# Minibinder side chains against a Kitasatospora RICIN domain protein

The target was a RICIN domain-containing protein from an unclassified Kitasatospora, possibly just one domain of it. The site was a patch of strands and adjoining loops that mixed aromatic, polar and acidic side chains.

Target sequence: MRITQKAVATLVAAASLTGGAVLNCGTASAAVPVTASLQVQSDFNNLDEYLGGEVWTRDPNLTYQVWTLTPLGNGTFTIKGTHYGKCLAAAGPGKAVTQQNCDATNLAQRWIVEPSVDATAIASVKYLDYVLQANGQDQRVTTELSVGSQNQQWTAYEK

Starting minibinder, 83 residues: MLDVEKLDGKENVFRSDSGNEVRIRVRVRLVDGRLKINVEVATDDPEVLKNPEEYLSDELLEAVREALSLGYIVSINVVDTRR

This is the structural model for those sequences.
């Protein structure tokens, strides 16, 4: 480890928390929008607003990778890109997701996600049992049958 | 053969010169000819957030050197994990 200052380094063995609530606030919080990058666990690439309404995963050091997750209630959200201002939409089982003009009544634009939970699925409301899947760096993101693989596990990093 | 499994998830916790607690956790993936490194930083210290690379372990830096020598593409990303 390189420590350039007079820091006291303490090696902390990572203890998995015993499944307790990670919630640190006991009050019923109003659901509020979260602005975040969405990083996939398989290769640490980010969900990316690409040209032509396409949605890719790309290297996290690039731009246009910031999304606003706006709650709709009952654990569902819209996911809106901050650059093009369009909403993430499922196109069907095995199909590449797209960016569309936001329409809160369109079930293809509704997603089940818990932004405070690391390495979790982002599931389609319209296509039950289908989740966002990364398919490698610089490839389009699709919705695929949920199998719990790392390329279907996403972490929101607040921006 | 490049072996980075032992680096994945290593965490260092220390106190900076400003008195802030600093937590740095490194996640590593070796995939498709790329060494992908995710540096998770949790601190209120603005100098650490500005220059997180100064706090990476010698073991990780040696793995980066080895990966480059073997023709891997190396990508390092820093994320802020304060909550």
């Amino acid at each position: 480890m390189r420590i350039t200052q007079k820091a006291v380094a303490t090696l902390v063995a990572a203890a998995s928390l015993t499944g307790g609530a990670v919630l640190n606030c006991g009050t019923a919080s109003a659901a509020v929008p979260v602005t975040a990058s969405l990083q996939v666990q398989s290769d640490f690439n980010n969900l990316d607003e690409y040209l032509g309404g396409e949605v890719w995963t790309r290297d996290p050091n690039l731009t246009y990778q910031v999304w606003t997750l706006t709650p709709l209630g009952n654990g569902t959200f819209t996911i809106k890109g901050t650059h093009y201002g369009k909403c993430l939409a499922a196109a069907g089982p095995g199909k590449a997701v797209t960016q569309q003009n936001c329409d809160a009544t369109n079930l293809a634009q509704r997603w089940i996600v818990e932004p405070s939970v690391d390495a979790t699925a982002i599931a389609s409301v319209k296509y039950l049992d289908y989740v966002l899947q990364a398919n490698g760096q610089d490839q389009r993101v699709t919705t695929e049958l949920s199998v719990g693989s790392q390329n279907q596990q996403w972490t929101a990093y607040e921006k | 053969m490049l072996d980075v499994e032992k680096l994945d998830g290593k965490e260092n916790v220390f106190r900076s010169d400003s008195g802030n607690e600093v937590r740095i956790r490194v996640r590593v993936r070796l995939v498709d000819g790329r060494l992908k490194i995710n540096v998770e930083v949790a601190t209120d210290d603005p100098e650490v957030l500005k220059n997180p690379e100064e706090y990476l372990s010698d073991e990780l830096l040696e793995a980066v050197r080895e990966a480059l020598s073997l023709g891997y593409i190396v990508s390092i990303n820093v994320v802020d994990t304060r909550r």

Every structure and binding effect described here was predicted by computer, and none was measured.

Initially, the binder's strands 2 and 3 lay against target Gln41 to Asn45, while strand 4 ran past target Asp59, Pro60, Asn61 and Tyr157. All replacements were in the binder, and each variant was built on and compared with the incumbent, the best design up to that point.

## Strand 4 and the target's Pro60 loop

At first pass, Tyr55Gln + Val79Phe looked neutral for predicted binding. Loop position 55 had no lasting target contact with either residue. Phe79 rested on target Tyr157 as valine had, although the binder docked differently. An aromatic pairing brought no evident benefit in this combination.

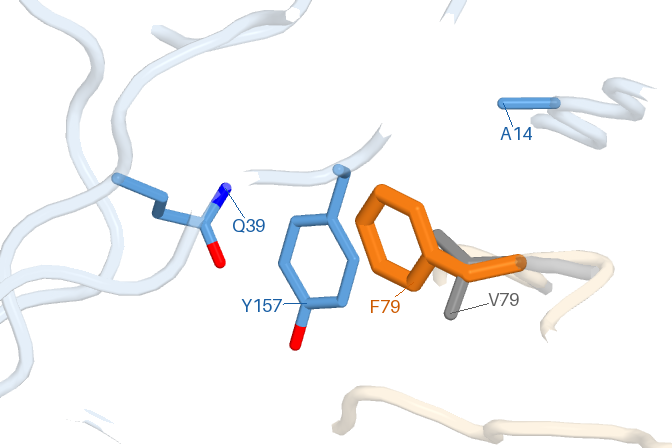
Val79Phe near target Gln39 and Tyr157, with the old binder overlaid on the new pose; the old side chain is gray, the new one orange and target residues blue. Here and below, any dashes link polar atoms that lie close in one sampled model; the text counts only contacts that most of the models share.

Predicted affinity fell after Val13Asn + Ile76Tyr. Position 13, in strand 1, stayed off the target, and position 76 kept its backbone hydrogen bond to target Asn61. The pose shifted, bringing binder Asp32 near target Asp43. That repulsion may have contributed, but neither replacement could be blamed individually.

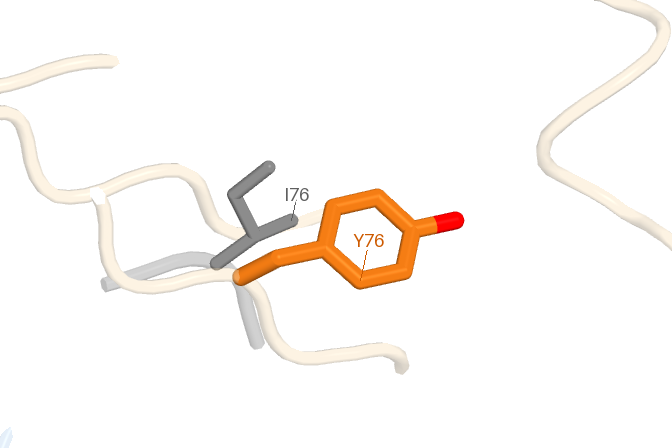
Ile76Tyr, with no target residue close enough to be drawn.

Relative to the incumbent, Asn77Trp weakened the modelled interaction. Tryptophan still leaned on target Pro60, but the binder moved. Its Asn38 gained a hydrogen bond to target Tyr157, while Ser75 and the Ile76 backbone lost theirs to target Asp59 and Asn61. The bulky ring probably pushed strand 4 away from that loop.

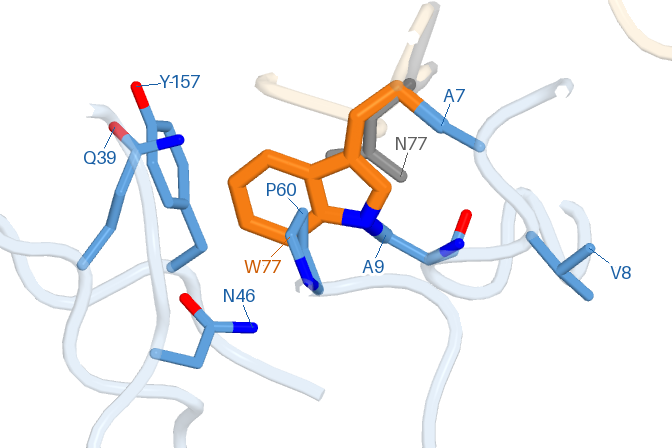
Asn77Trp near target Gln39, Pro60 and Tyr157, with the old binder overlaid on the new pose.

## Strand 2 and the binder's N-terminal region

The Val28Met + Arg29Lys variant was expected to bind more weakly than the incumbent. Position 28 only grazed target Phe44, before and after. Arg29 had hydrogen-bonded to the backbone of target Gln41 and lain across Ser42, Asp43 and Phe44. In a shifted pose, lysine gave up the Gln41 and Asp43 contacts and bonded to target Gln150.

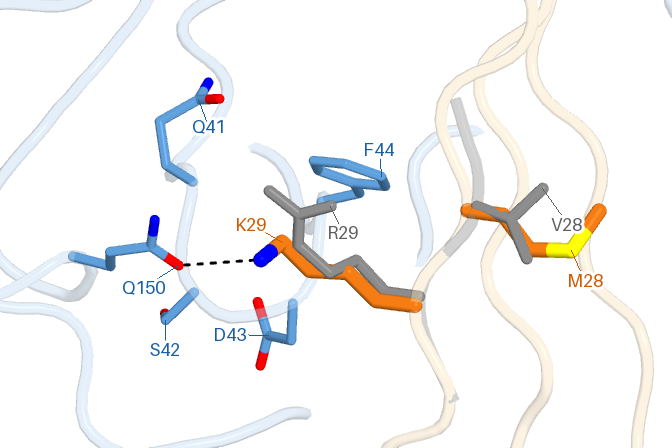
Val28Met + Arg29Lys near target Gln41 to Phe44 and Gln150, with the old binder overlaid on the new pose.

Asn12Ile + Arg29Lys also came out as a likely looser binder. Position 12 had no persistent target contact, and Lys29 made the same exchange of partners. Lysine was never tried alone, but the repeat suggested that arginine's broad, flat guanidinium suited this surface better than a compact amine.

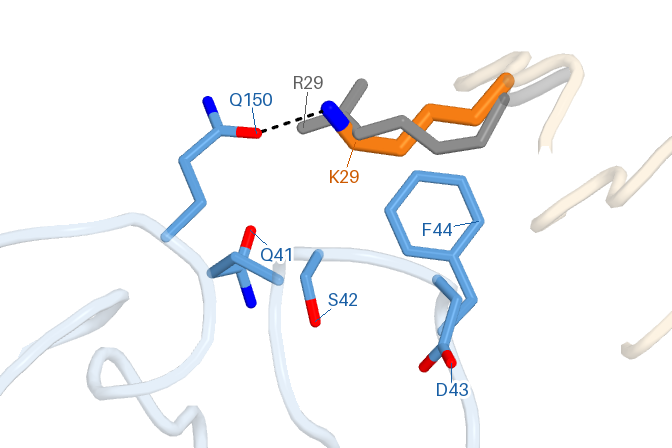
Arg29Lys near target Gln41 to Phe44 and Gln150, with the old binder overlaid on the new pose.

Asp17His appeared to leave predicted binding about where it was. The pose moved, but neither residue at this loop position engaged the target consistently, so its charge seemed to matter little.

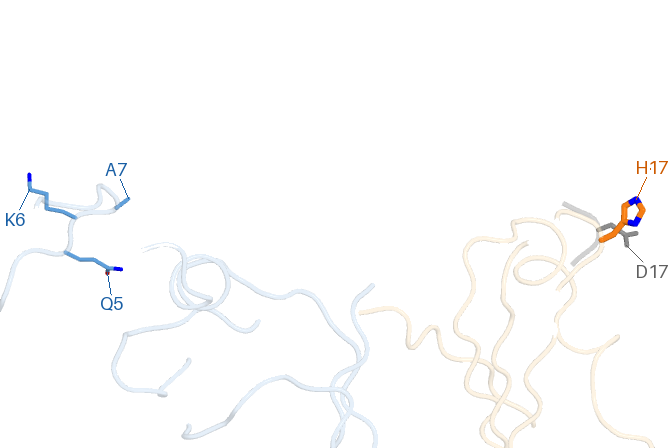
Asp17His with target Gln5, Lys6 and Ala7.

## Strand 4 and the tail beside target Tyr157 and Glu158

Computed affinity improved after Val79Leu. Leucine kept the contact with target Tyr157, and as the pose adjusted, binder Lys36 settled against target Phe44 and Ser75 hydrogen-bonded to target Asn61. Leucine's longer, flexible side chain plausibly seated the strand better. This variant became the incumbent.

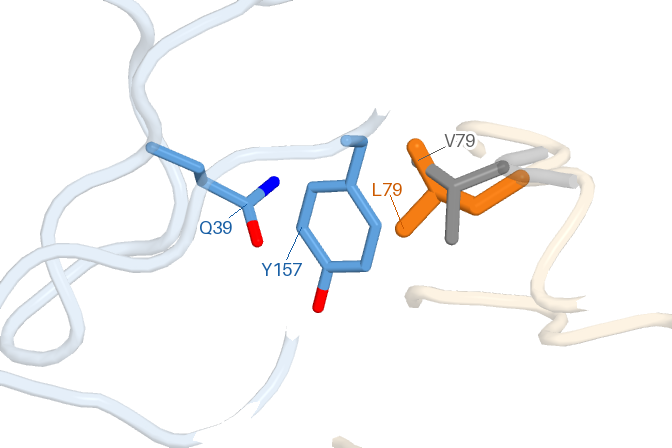
Val79Leu with target Gln39 and Tyr157.

Against that incumbent, Val78Ala strengthened the predicted interaction. Valine had made no stable target contact, whereas Ala78, in a different pose, formed a backbone-to-backbone hydrogen bond with target Glu158. Valine has the same backbone groups, so the smaller side chain presumably helped by letting the strands approach. Ala78 was carried forward with Leu79.

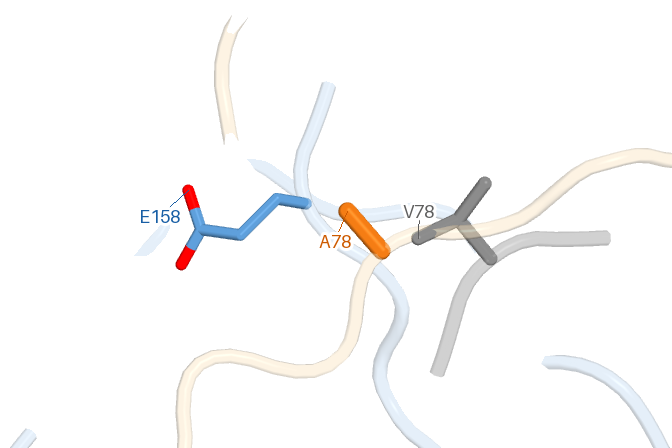
Val78Ala beside target Glu158, with the old binder overlaid on the new pose.

The Arg83Lys variant was expected to bind on a par with the incumbent. Like arginine, the terminal lysine touched target Val34 and formed a salt bridge with Glu158. It also packed against Glu158 and bonded through its backbone to target Ser116. Either long, positive side chain apparently served, and arginine stayed.

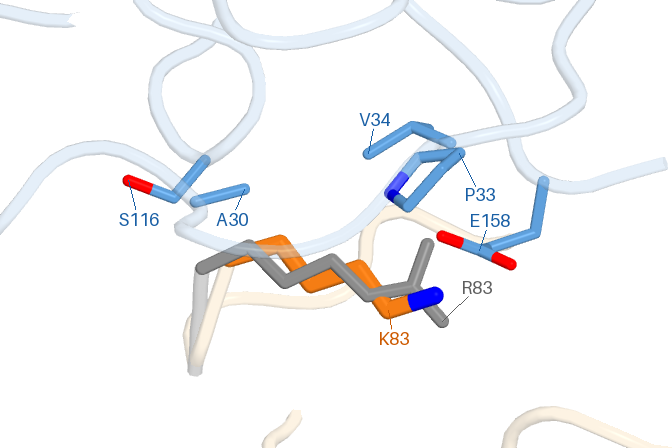
Arg83Lys near target Val34, Ser116 and Glu158, with the old binder overlaid on the new pose.

Leu79Ile was modelled as a looser binder. In the incumbent's pose, leucine nestled among target Ser116, Asp118, Thr155 and Tyr157. Isoleucine kept only Tyr157 of these and picked up Val117. Like valine, it branches next to the backbone, a shape that seemed less suited to this spot.

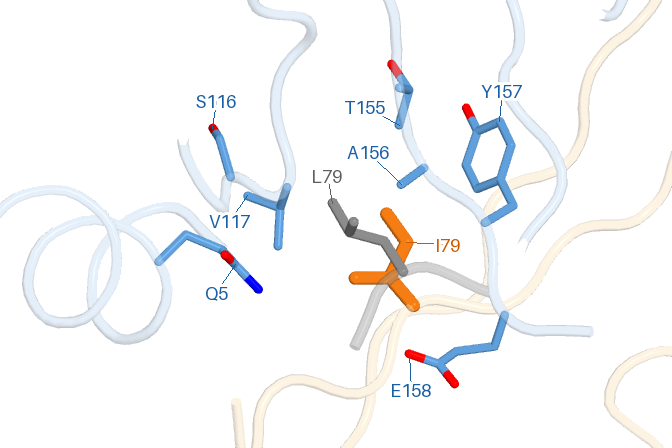
Leu79Ile near target Ser116, Val117, Thr155 and Tyr157.

## Strand 3 facing target Asp118 and Tyr157

Glu40Tyr + Arg82Lys seemed to hurt predicted binding severely. Binder Glu40 had packed against and hydrogen-bonded to target Tyr157, despite lying near the like-charged Asp118, while Arg82 only brushed target Ser116. The variant had no reliable docking, so its contacts could not be read.

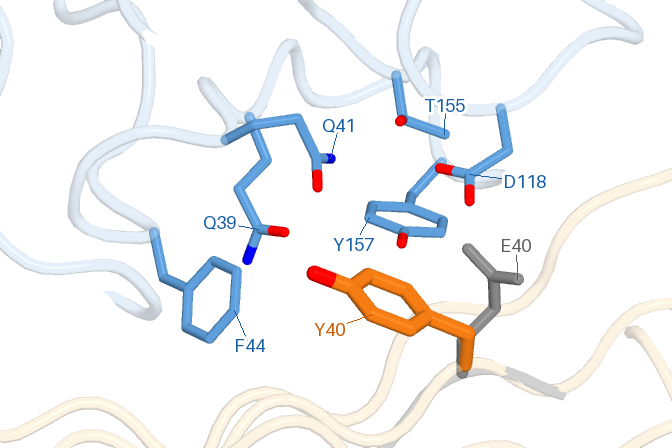
Glu40Tyr near target Phe44, Asp118 and Tyr157, with the variant overlaid on the earlier design's pose.

Predicted affinity dropped sharply after Glu40Met + Arg83Glu. Methionine preserved the packing on target Tyr157 but lost the hydrogen bond. Glu83 lost the Val34 contact and the salt bridge to target Glu158, which it would be expected to repel. Either loss could have mattered.

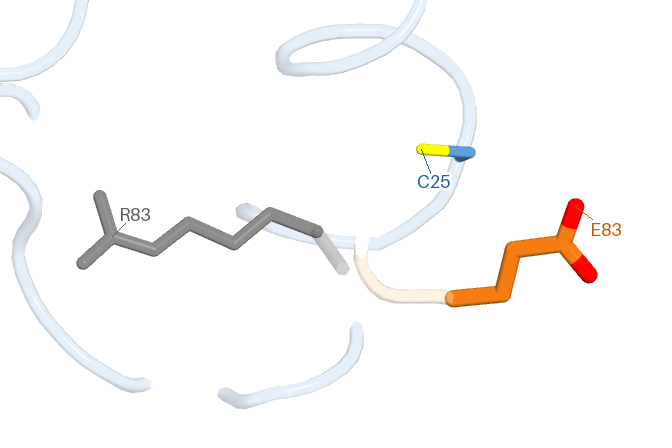
Arg83Glu with target Cys25, the old binder overlaid on the new pose.

Compared with the incumbent, Glu40Gly made the modelled interaction far weaker. No trustworthy pose remained, and this time position 40 alone was responsible. Relieving the repulsion from target Asp118 apparently could not make up for losing the Tyr157 contacts, and glycine may also have loosened the strand.

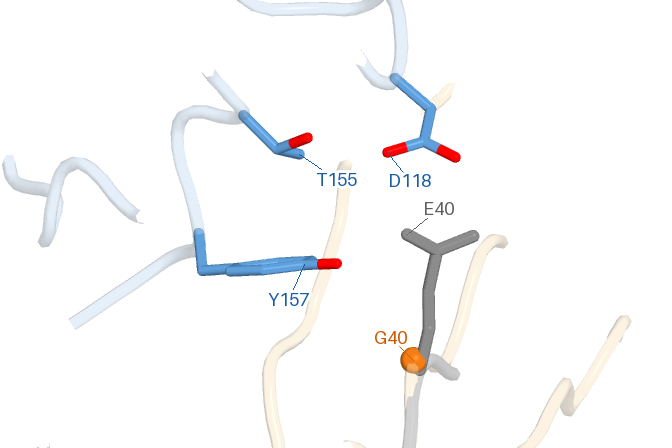
Glu40Gly near target Asp118, Thr155 and Tyr157, with the variant overlaid on the earlier design's pose.

The Arg27Lys + Glu40Asp variant was expected to bind much more weakly. Yet Lys27 retained arginine's contacts with target Gln41, Phe44 and Asp118, and Asp40 still bonded to Tyr157. The losses lay elsewhere: binder Lys36, Ile73 and Val74 parted from target Asp59, Pro60 and Asn61, respectively. Perhaps the shorter side chains held their partners only by pulling the binder off that loop.

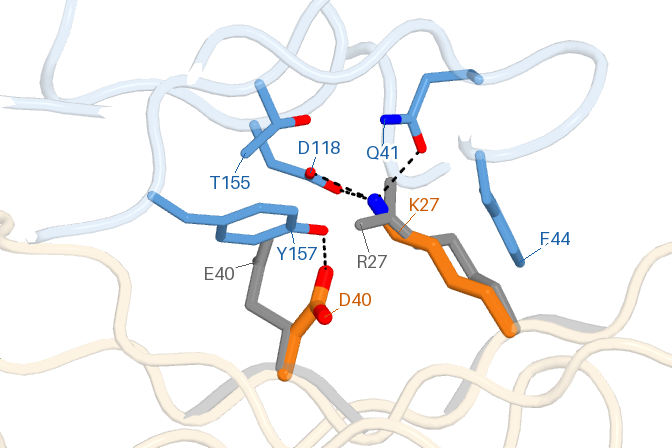
Arg27Lys + Glu40Asp near target Gln41, Phe44, Asp118 and Tyr157, with the old binder overlaid on the new pose.

## Contacts around target Pro60, Phe44 and Glu158

Asp8Asn + Ile73Val came out as a likely tighter binder. Loop position 8 remained clear of the target, and Val73 in strand 4 sat on target Pro60 as isoleucine had. The contacts did not explain the gain, and neither replacement was tested separately. Both entered the incumbent.

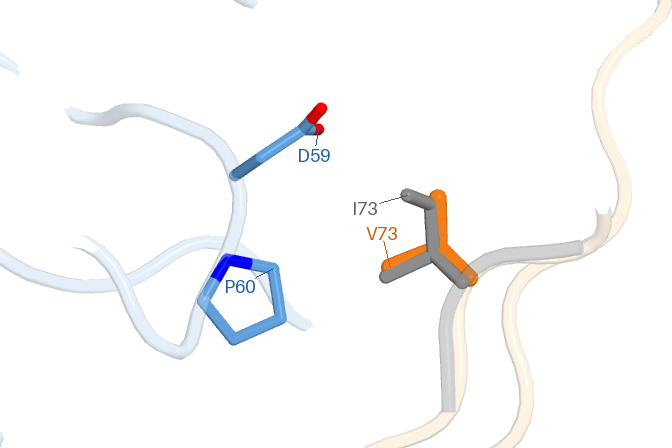
Ile73Val with target Asp59 and Pro60.

Asn38Arg looked very damaging to predicted binding. Asparagine, in strand 3, had rested on target Phe44 while hydrogen-bonding to Tyr157. With arginine, no convincing pose emerged. The long, charged side chain probably could not be accommodated beside those rings.

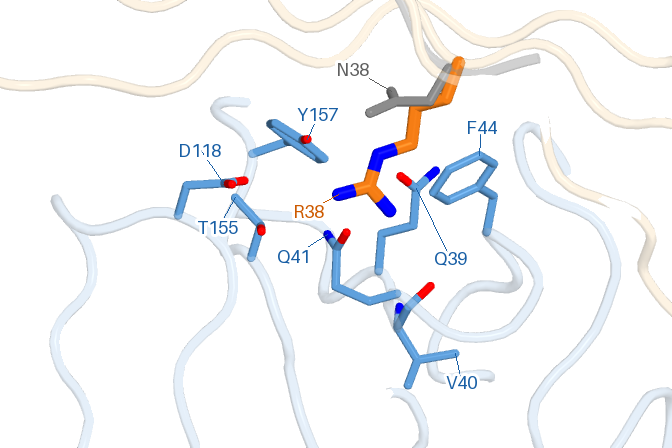
Asn38Arg near target Gln39, Phe44 and Tyr157, with the variant overlaid on the earlier design's pose.

Computed affinity was greatly reduced after Ala78His + Arg83Tyr. His78 lost the backbone bond to target Glu158, and Tyr83 left target Val34 and Ser116, only skimming the target's N-terminal segment. As the binder shifted, its Arg27, Arg34 and Asn38 lost their links to target Asp118, Asp59 and Tyr157. This fitted a need for a small residue at 78, though Tyr83 may have shared the blame.

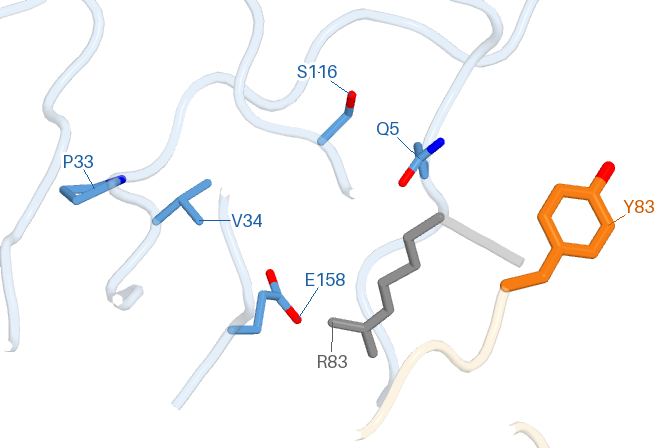
Arg83Tyr with target Gln5, Val34, Ser116 and Glu158.

## The assembled interface

The best design overall carried Asp8Asn + Ile73Val + Val78Ala + Val79Leu. It was predicted to bind far better than the starting design, with a confidently modelled interface.

Final sequence: MLDVEKLNGKENVFRSDSGNEVRIRVRVRLVDGRLKINVEVATDDPEVLKNPEEYLSDELLEAVREALSLGYVVSINALDTRR

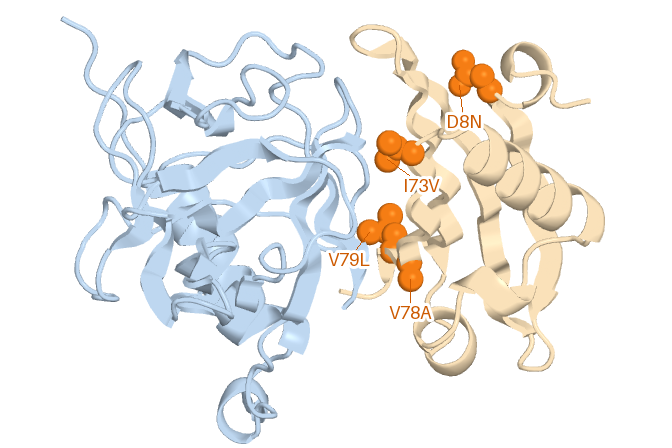
The whole final complex, with the target pale blue, the binder pale orange and side chains that differ from the start shown as orange spheres.

## What this target wants from a binder

The predictions favored a binder sheet that engaged target Phe44 and Tyr157 while staying against the Asp59 to Asn61 loop. On strand 4, they favored leucine at 79 against Tyr157 and a small alanine at 78 for backbone pairing with Glu158. Valine at 73 suited Pro60, though its own contribution remained unproven.

On strand 3, the models preferred compact, polar Asn38 and full-length Glu40, both bonding to target Tyr157. Around them, binder Arg25 and Arg27 paired with target Asp118, Arg34 and Lys36 paired with target Asp59, and Arg29 bonded to the target's Gln41 backbone. Arginine or lysine served at 83.

The predictions argued against tryptophan at 77, isoleucine or valine at 79, arginine at 38 and glycine at 40. Evidence from paired replacements also cautioned against lysine at 29, bulk at 78, glutamate or tyrosine at 83, and other substitutes for Glu40, even though that glutamate sat beside a like charge.